The starting design is an antibody Fv modelled against the Inhibitor I9 domain of subtilisin-like protease 9 from Arthroderma otae. Its light chain lies along the target's helices, while its heavy chain reaches the neighbouring loops. The structures and binding effects described here are all computed, not measured.

Target: SYIVVMKGAVTEAEFKDHQVWASRIHRRSKRDGAADGLDGLKTTFDFQGFKAYCGTFDKESIERITRSSDVDYVEADRVVKM

Starting Fv: VH: QVQLLESGAELARPGASVKLSCKASGYTFADYNMQWVRQRPGQGLEWIGAIDPDGGGTRYSQKFKGKATLTADTSSSTASMQLSSLASEDSAVYYCARENTVGLYWGQGTSVTVSS VL: DIQMTQSPSSLSASLGGKVTITCKANQDIDLDLAWYQHKPGKGPRLLIYYADIPKSGISSRFSGSGSGRDYSFSISNLEPEDAATYYCLQGYNGLLTFGGGTKLEIK

In silico complex, binder last:
């Protein structure tokens, strides 16, 4: 399980585009069998300039997401209380 | 909102150098790579290279190695490209563009004219 | 560097029609391909990214497809404002390459 935190200047439209892209990365991994049992993007957070989402991704997918230029940082291995 | 303000038009003689600038606002300059692209008259778009303002790391298209030099100044939020040994084929519109997850956000371009 | 071959270099089409443009890479680029519309005096406009995902706010008349080395872009129900030059852009491994461009004229 991971939390993906977006950079502070990311707009609503850019956040939406990123989410679509991240979901597509996951769907491709699931089709290829690497992400069996994983749900991909699950919950989004968008308040007061903070934009983030959580989900379950396989290792290759989360590494690709982490390299996205709109991502500030990614945290793993935690249950996040919001 | 993201804004990329490119420097004004340049007129140069063959063999000279010019330095183009791209001042960024509306985002944290150091967080995003800056791309440089040119378009010669009647031609398509050509990628020149990119700079990571955090640390100054650069990448260049093979065609532009030795021609273009990319720098960035985080204190002024300005990316710059120096073009050296100018020739008539370097006459073009030069764009800076910031990348994000899905694509590029473009400046309006700077015209460079090299005349003999 | 990765090379992109875009076809055709130009085409004319009628209002309400459909056109298809192709880009072929010299290696697998793993869906890392975007399509841009470029009109004189403006910066290029992103239409499709990751091969087939439309940019938010873009008309459904624009579509993309492909995988591996072979990618296609189509415009359906052509309108006068679609007259422009279109480019594919690959970004695999952080090196960018544009296709040669396709100039679309609407009759």
């Amino acid at each position: 399980s991971y939390i993906v935190v977006m950079k502070g200047a990311v707009t609503e439209a850019e956040f939406k585009d990123h989410q679509v892209w991240a979901s597509r990365i996951h769907r491709r991994s699931k089709r290829d069998g690497a992400a069996d049992g994983l749900d991909g993007l699950k919950t989004t957070f968008d308040f007061q300039g903070f934009k983030a989402y959580c989900g379950t991704f396989d290792k290759e997918s989360i590494e690709r997401i982490t390299r996205s230029s709109d991502v500030d940082y990614v945290e793993a291995d935690r249950v996040v209380k919001m | 909102q993201v804004q990329l303000l490119e420097s004004g038009a340049e007129l140069a003689r063959p063999g000279a150098s010019v330095k183009l600038s791209c001042k960024a606002s509306g985002y944290t300059f150091a967080d995003y790579n800056m791309q440089w692209v040119r378009q010669r008259p009647g031609q398509g778009l050509e990628w020149i290279g990119a700079i990571d303002p955090d640390g100054g790391g650069t990448r260049y298209s093979q065609k532009f190695k030795g021609k273009a030099t990319l720098t960035a100044d985080t204190s002024s939020s300005t990316a710059s490209m120096q073009l050296s040994s100018l020739a008539s084929e370097d006459s073009a519109v030069y764009y800076c563009a910031r990348e994000n997850t899905v694509g590029l956000y473009w400046g309006q371009g700077t015209s460079v004219t090299v005349s003999s | 560097d990765i090379q992109m071959t875009q076809s055709p270099s130009s085409l004319s089409a009628s209002l309400g029609g459909k056109v298809t443009i192709t880009c072929k890479a010299n290696q697998d680029i793993d869906l890392d391909l975007a399509w841009y519309q470029h009109k004189p005096g403006k910066g290029p406009r992103l239409l499709i990214y990751y091969a087939d995902i439309p940019k938010s706010g873009i008309s459904s008349r624009f579509s993309g497809s492909g995988s591996g080395r072979d990618y296609s872009f189509s415009i359906s129900n052509l309108e006068p404002e679609d007259a422009a030059t279109y480019y594919c852009l690959q970004g695999y491994n952080g090196l960018l390459t544009f296709g040669g461009g396709t100039k679309l004229e609407i009759k």

Binder residues carry H: or L: and are numbered sequentially along each chain; unprefixed residues are the target's. In CDR-H3, H:Thr101 nestles against His18, Trp21 and Asp70. CDR-H1 covers Lys7, and CDR-L2 follows the helical face from Asp17 to Ile25.

The first candidate is L:L31Q, at a CDR-L1 leucine that grazes Arg28. Predicted affinity shows no real departure from the parent sequence, meaning the best design so far. Glutamine makes equally little contact, which probably explains the tie, and leucine stays.

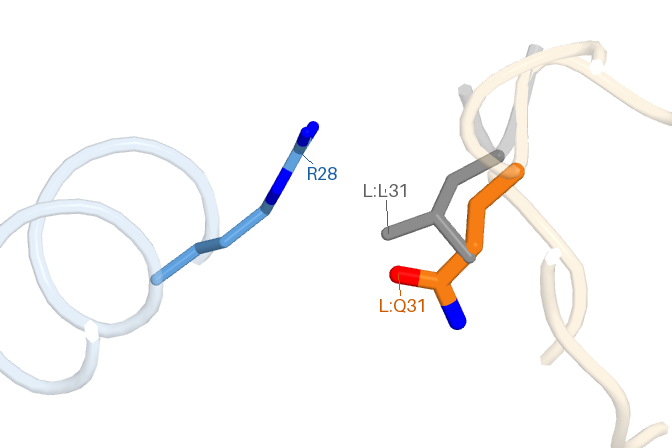
L:L31Q beside Arg28, with the old side chain gray, the new one orange and the target residue blue. Only one of the repeated predictions is pictured each time, with dashes for its possible hydrogen bonds; the discussion ignores those that don't recur across predictions.

L:S56Y replaces a CDR-L2 serine that hydrogen bonds to Asp17 through both side chain and backbone. The variant shows improved predicted binding and becomes the parent sequence. Tyrosine keeps the backbone bond, rests against Ala13 and Lys16, and hydrogen bonds to Lys16. Elsewhere, L:Tyr49 gains a bond to Asp17 and L:Asp30 loses its salt bridge to Arg64. Covering more of the helix is the likely benefit.

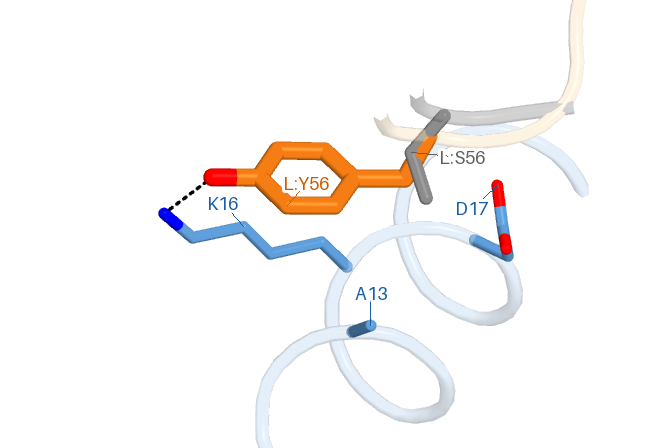
L:S56Y with Ala13, Lys16 and Asp17.

Next is H:Y27K/H:R98L/L:D30N/L:Y49F. H:Tyr27 skims Ala9, H:Arg98 and L:Asp30 form salt bridges with Glu14 and Arg28 respectively, and framework L:Tyr49 hydrogen bonds to Asp17. All told, the variant is predicted to bind about as well, and is not kept. Those bridges and the hydroxyl bonds disappear, but H:Lys27 takes over Glu14, H:Asp31 pairs with Lys7 and L:Phe49 still leans on Asp17, so gains may offset losses.

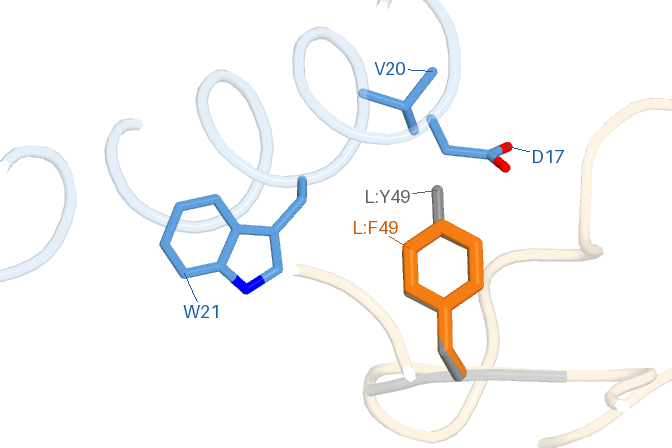
L:Y49F with Asp17, Val20 and Trp21.

H:Y27W/L:G91D changes the CDR-H1 tyrosine near Ala9 and a CDR-L3 glycine with no lasting target contact. The affinity prediction is an improvement, and both substitutions carry forward. Neither new side chain adds a contact, although L:Asp32 now pairs with Arg64, H:Thr101 bonds to the Asp70 backbone, and H:Asn100 loses its bond to Glu14. The benefit may be indirect and cannot be assigned to either substitution.

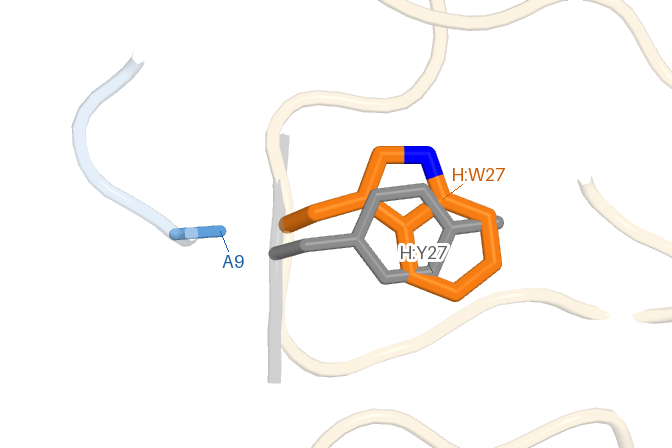
H:Y27W beside Ala9.

L:I53L/L:Y56V alters CDR-L2, where isoleucine sits against Val20 and Arg24 and tyrosine covers Ala13 and Lys16. Modelled binding is essentially unchanged, so the parent sequence stands. Leucine meets the same partners, and valine covers Ala13, Lys16 and Asp17 without bonding to Lys16. This suggests that packing matters more than the hydroxyl at L:56.

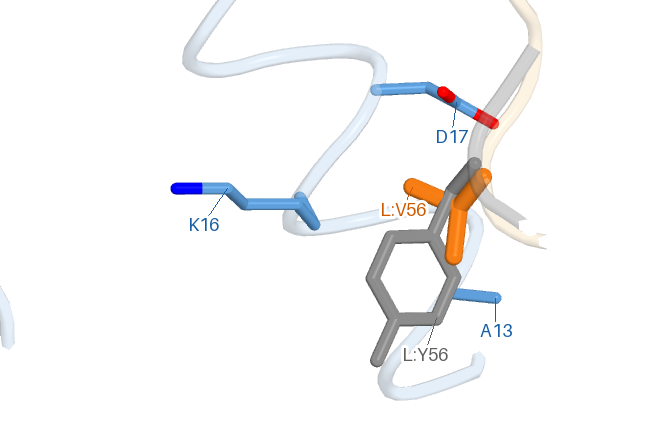
L:Y56V with Ala13, Lys16 and Asp17.

H:T101V/H:V102L/L:Y49I/L:I53F replaces the threonine bonded to His18 and Asp70, the valine and tyrosine on Asp17, and the isoleucine on Val20 and Arg24. Overall, this candidate is expected to bind far more weakly and is dropped. It has no reliable modelled placement. Valine matches threonine's shape but lacks its hydroxyl, a plausible cost in a polar site, though the other substitutions could contribute.

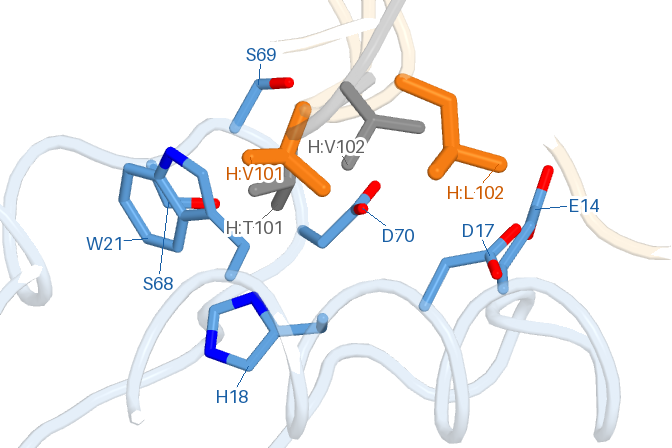
H:T101V/H:V102L among target residues including Asp17, His18, Trp21 and Asp70.

H:W27Y/H:D54G/L:Y56S/L:D91N restores the original residues beside Ala9 and at the Ala13/Lys16 patch, and replaces two aspartates lacking steady target partners. Computed affinity declines steeply from the parent sequence, which is retained. Serine bonds to Asp17 but leaves the patch uncovered, and L:Tyr49 loses a bond to Asp17. Undoing the earlier gain at L:56 probably explains part of the decline.

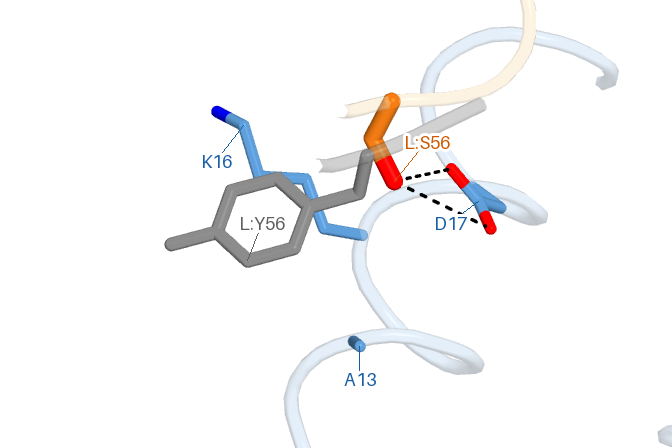
L:Y56S with Ala13, Lys16 and Asp17.

H:P53R changes a CDR-H2 proline that makes no consistent contact with the target. The variant shows reduced predicted binding and is set aside. Arginine brings its positive charge close to Lys7, while H:Tyr32 packing on Asp70 and L:Tyr50 packing on Ile25 are lost. Repulsion without a compensating bond from the arginine is a reasonable explanation.

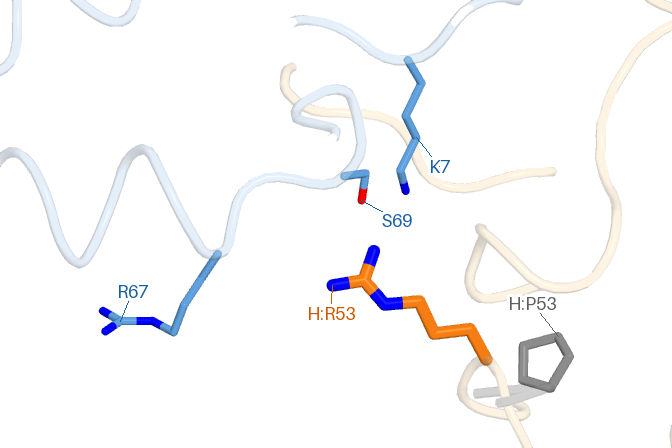
H:P53R with Lys7, Arg67 and Ser69.

In H:Y32T/L:D30Y, the outgoing tyrosine lies against Lys7 and Ser69 and bonds to Asp70, while the aspartate pairs with Arg28. Taken together, the substitutions are predicted to weaken binding greatly, and neither is kept. No dependable complex emerges. Threonine is probably too short to replace the ring, and tyrosine cannot supply the salt bridge, but their effects cannot be separated.

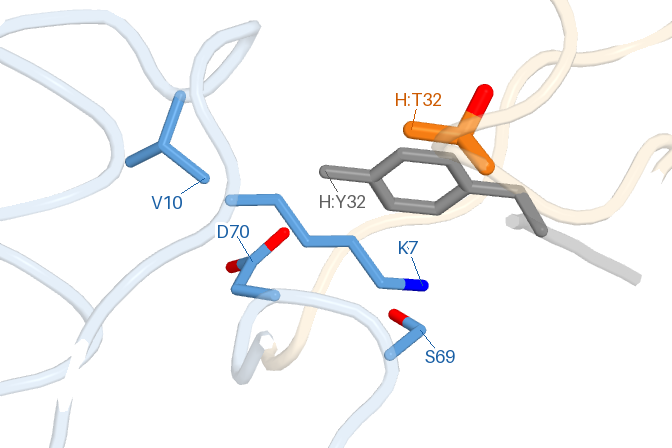
H:Y32T with Lys7, Val10, Ser69 and Asp70.

H:N100D/L:I53L changes a CDR-H3 asparagine in light contact with Glu14, Ser69 and Asp70, plus the isoleucine on Val20 and Arg24. The affinity prediction is a large decline, leaving the parent sequence in place. Aspartate makes a backbone bond to Ser69 but puts negative charge near Glu14 and Asp70. Since leucine keeps its contacts and was tolerated earlier, that repulsion is the likelier cause.

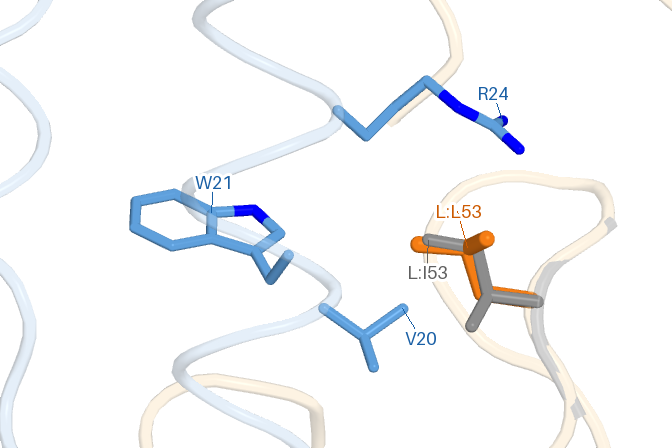
L:I53L with Val20, Trp21 and Arg24.

L:Y50P/L:I53Y changes the same isoleucine and a CDR-L2 tyrosine that spans Trp21, Arg24 and Ile25 and bonds to Arg28. The variant shows sharply reduced modelled binding and is discarded. Its position on the target is uncertain. Proline removes a broad aromatic surface and may distort the loop, while tyrosine at L:53 could crowd the helix.

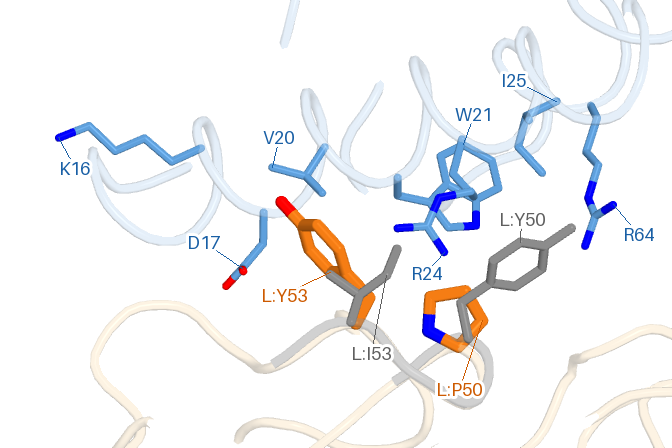
L:Y50P/L:I53Y laid onto the earlier design's pose, near Val20, Trp21, Arg24 and Ile25.

H:Y105H/L:D32Q/L:D52E/L:K55H combines a change at a noncontacting CDR-H3 tyrosine with changes at the light chain's salt bridges to Arg64, Arg24 and Asp17, in that order. On balance, it is predicted to bind more weakly and is not adopted. L:Glu52 preserves its bridge, but L:Gln32 only brushes Arg64 and L:His55 offers Asp17 just a hydrogen bond. Lost charge pairing is the probable cost.

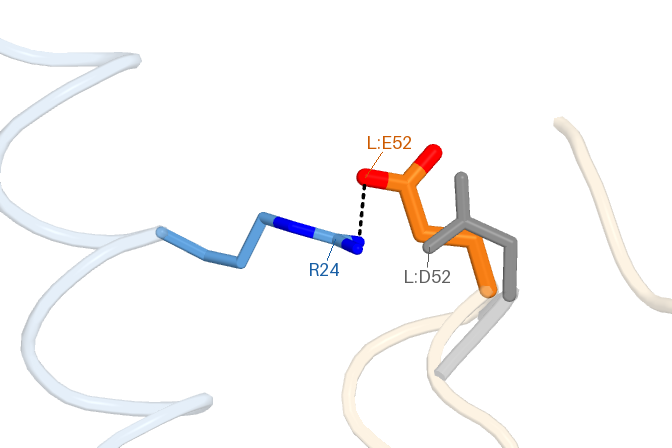
L:D52E beside Arg24.

H:W27Y/H:D31L/H:P53R/H:R98K replaces the tryptophan near Ala9, the aspartate against Lys7, the CDR-H2 proline and the arginine paired with Glu14. Computed affinity improves, making this the parent sequence. H:Tyr27 remains peripheral, H:Leu31 keeps the packing and backbone bond to Lys7, and H:Lys98 keeps the salt bridge. H:Arg53 is still near Lys7 but now bonds to the Arg67 backbone. That may offset the repulsion suspected when it was tried alone, though no single substitution can take the credit.

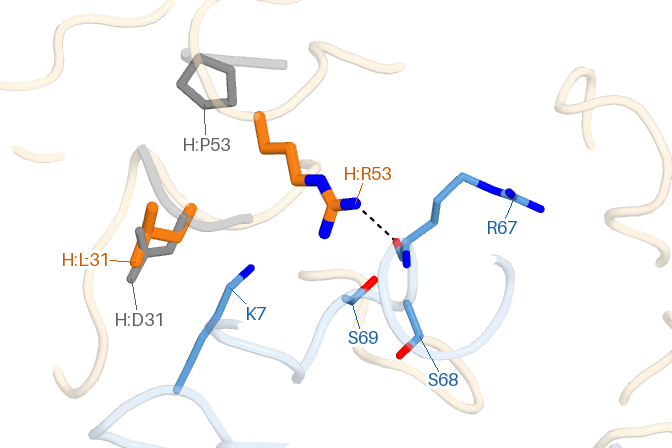
H:D31L/H:P53R with Lys7, Arg67, Ser68 and Ser69.

H:L31R/L:Y49R/L:K55E/L:Y56F changes the leucine on Lys7 and the light-chain residues surrounding Asp17. The variant shows much poorer predicted binding and is not carried forward. The Fv sits differently: H:Arg31 reaches Arg67 and Ser69, L:Arg49 pairs with Asp17, and L:Glu55 and L:Phe56 are out of steady contact. Reversing the charge beside Asp17 may help drive the shift.

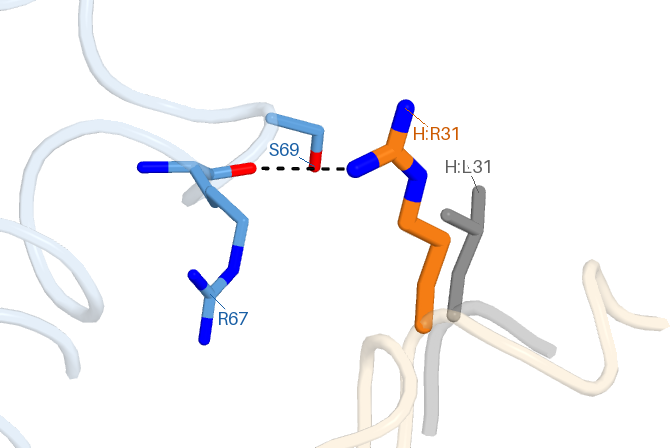
H:L31R near Arg67 and Ser69, with the old binder laid onto the new pose.

L:K55Y changes only the CDR-L2 lysine that forms a salt bridge with Asp17. All told, this candidate is expected to bind far more weakly, so lysine stays. Tyrosine rests against Asp17 but cannot balance its charge, and the H:Arg53 bond to Arg67 and the L:Asp30 bridge to Arg28 also go. The lysine's charge pair probably helps hold the wider interface in position.

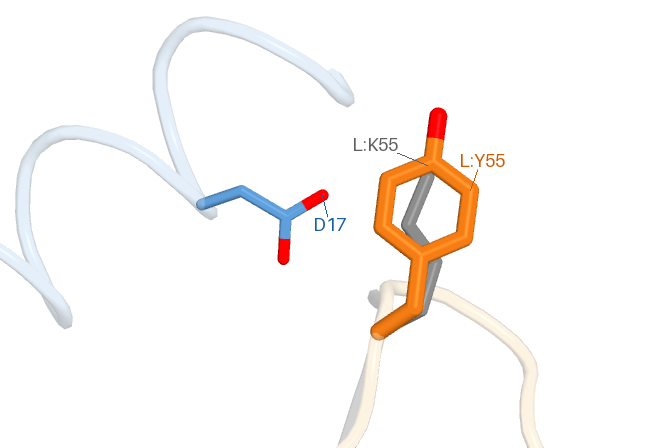
L:K55Y beside Asp17.

H:T101I/L:L31I/L:Y49M/L:Y50Q replaces the threonine bonded to His18 and Asp70, the leucine now against Arg28, and the tyrosines on Asp17 and on Arg24, Ile25 and Arg28. Predicted affinity falls far below that of the parent sequence, which stands. The modelled complex is too uncertain to read. Losing the threonine hydroxyl and both rings plausibly costs hydrogen bonding and packing together.

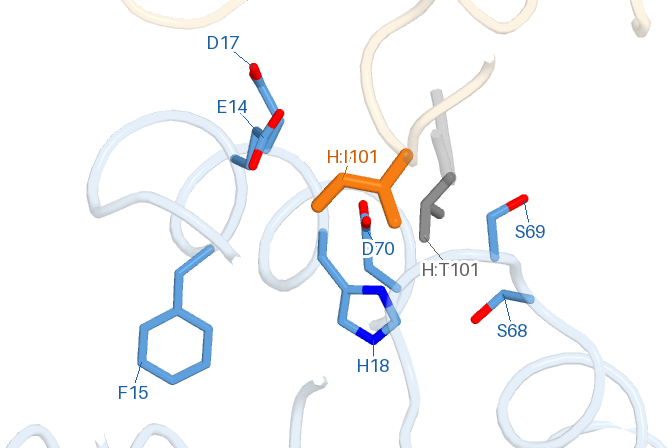
H:T101I laid onto the earlier design's pose, near His18, Ser68, Ser69 and Asp70.

H:N100S/L:L31Y/L:Y49R/L:I53P changes residues contacting, respectively, Ser69, Arg28, Asp17 and the Val20/Arg24 patch. The variant shows greatly reduced computed binding and is dropped. With no trustworthy arrangement on the target, contacts cannot explain the result. Proline might disturb CDR-L2, and arginine might fit poorly in place of the L:Tyr49 ring.

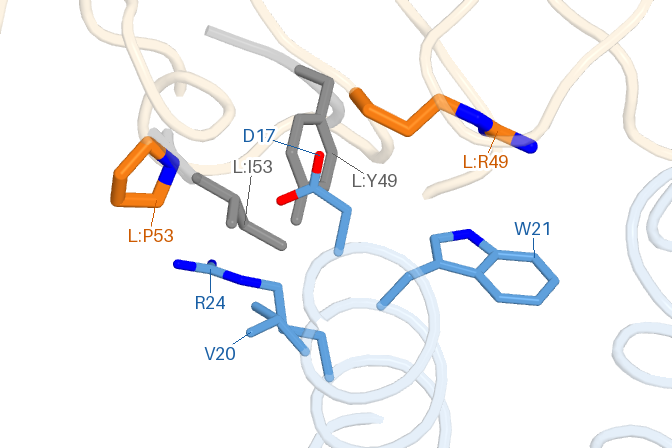
L:Y49R/L:I53P with Asp17, Val20, Trp21 and Arg24.

The best design overall carries H:D31L/H:P53R/H:R98K/L:S56Y/L:G91D relative to the start. It is predicted to bind far better than the starting Fv, with a confidently modelled interface.

Final Fv: VH: QVQLLESGAELARPGASVKLSCKASGYTFALYNMQWVRQRPGQGLEWIGAIDRDGGGTRYSQKFKGKATLTADTSSSTASMQLSSLASEDSAVYYCAKENTVGLYWGQGTSVTVSS VL: DIQMTQSPSSLSASLGGKVTITCKANQDIDLDLAWYQHKPGKGPRLLIYYADIPKYGISSRFSGSGSGRDYSFSISNLEPEDAATYYCLQDYNGLLTFGGGTKLEIK

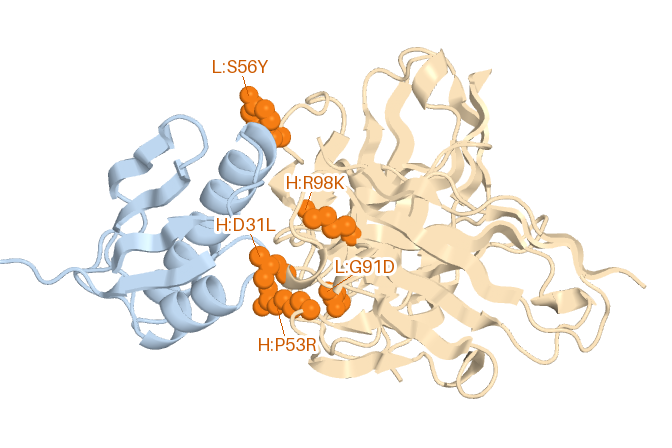
The whole final complex, with the target pale blue, the binder pale orange and side chains that differ from the start as orange spheres.

Along the target's helices, the predictions favor matched charges flanked by packing. The clearest cases, each isolated by a single substitution, are lysine at L:55 for Asp17 and tyrosine over serine at L:56 for Ala13 and Lys16, where valine also appears adequate. Combined substitutions suggest keeping an aromatic ring at L:49, tyrosine at L:50 and isoleucine or leucine at L:53. Acidic residues at L:30 and L:52 pair with Arg28 and Arg24, although neither is shown to be essential.

On the heavy-chain side, the predictions favor the small, hydrogen-bonding H:Thr101 between His18 and Asp70, H:Tyr32 across Lys7, Ser69 and Asp70, and a positive partner for Glu14, such as H:Lys98. Arginine at H:53 is favored only alongside other substitutions. They argue against negative charge at H:100, losing the positive charge at L:55, purely hydrophobic replacements at H:101 and proline in CDR-L2, with the caution that the last two were only tried together with other potentially disruptive changes.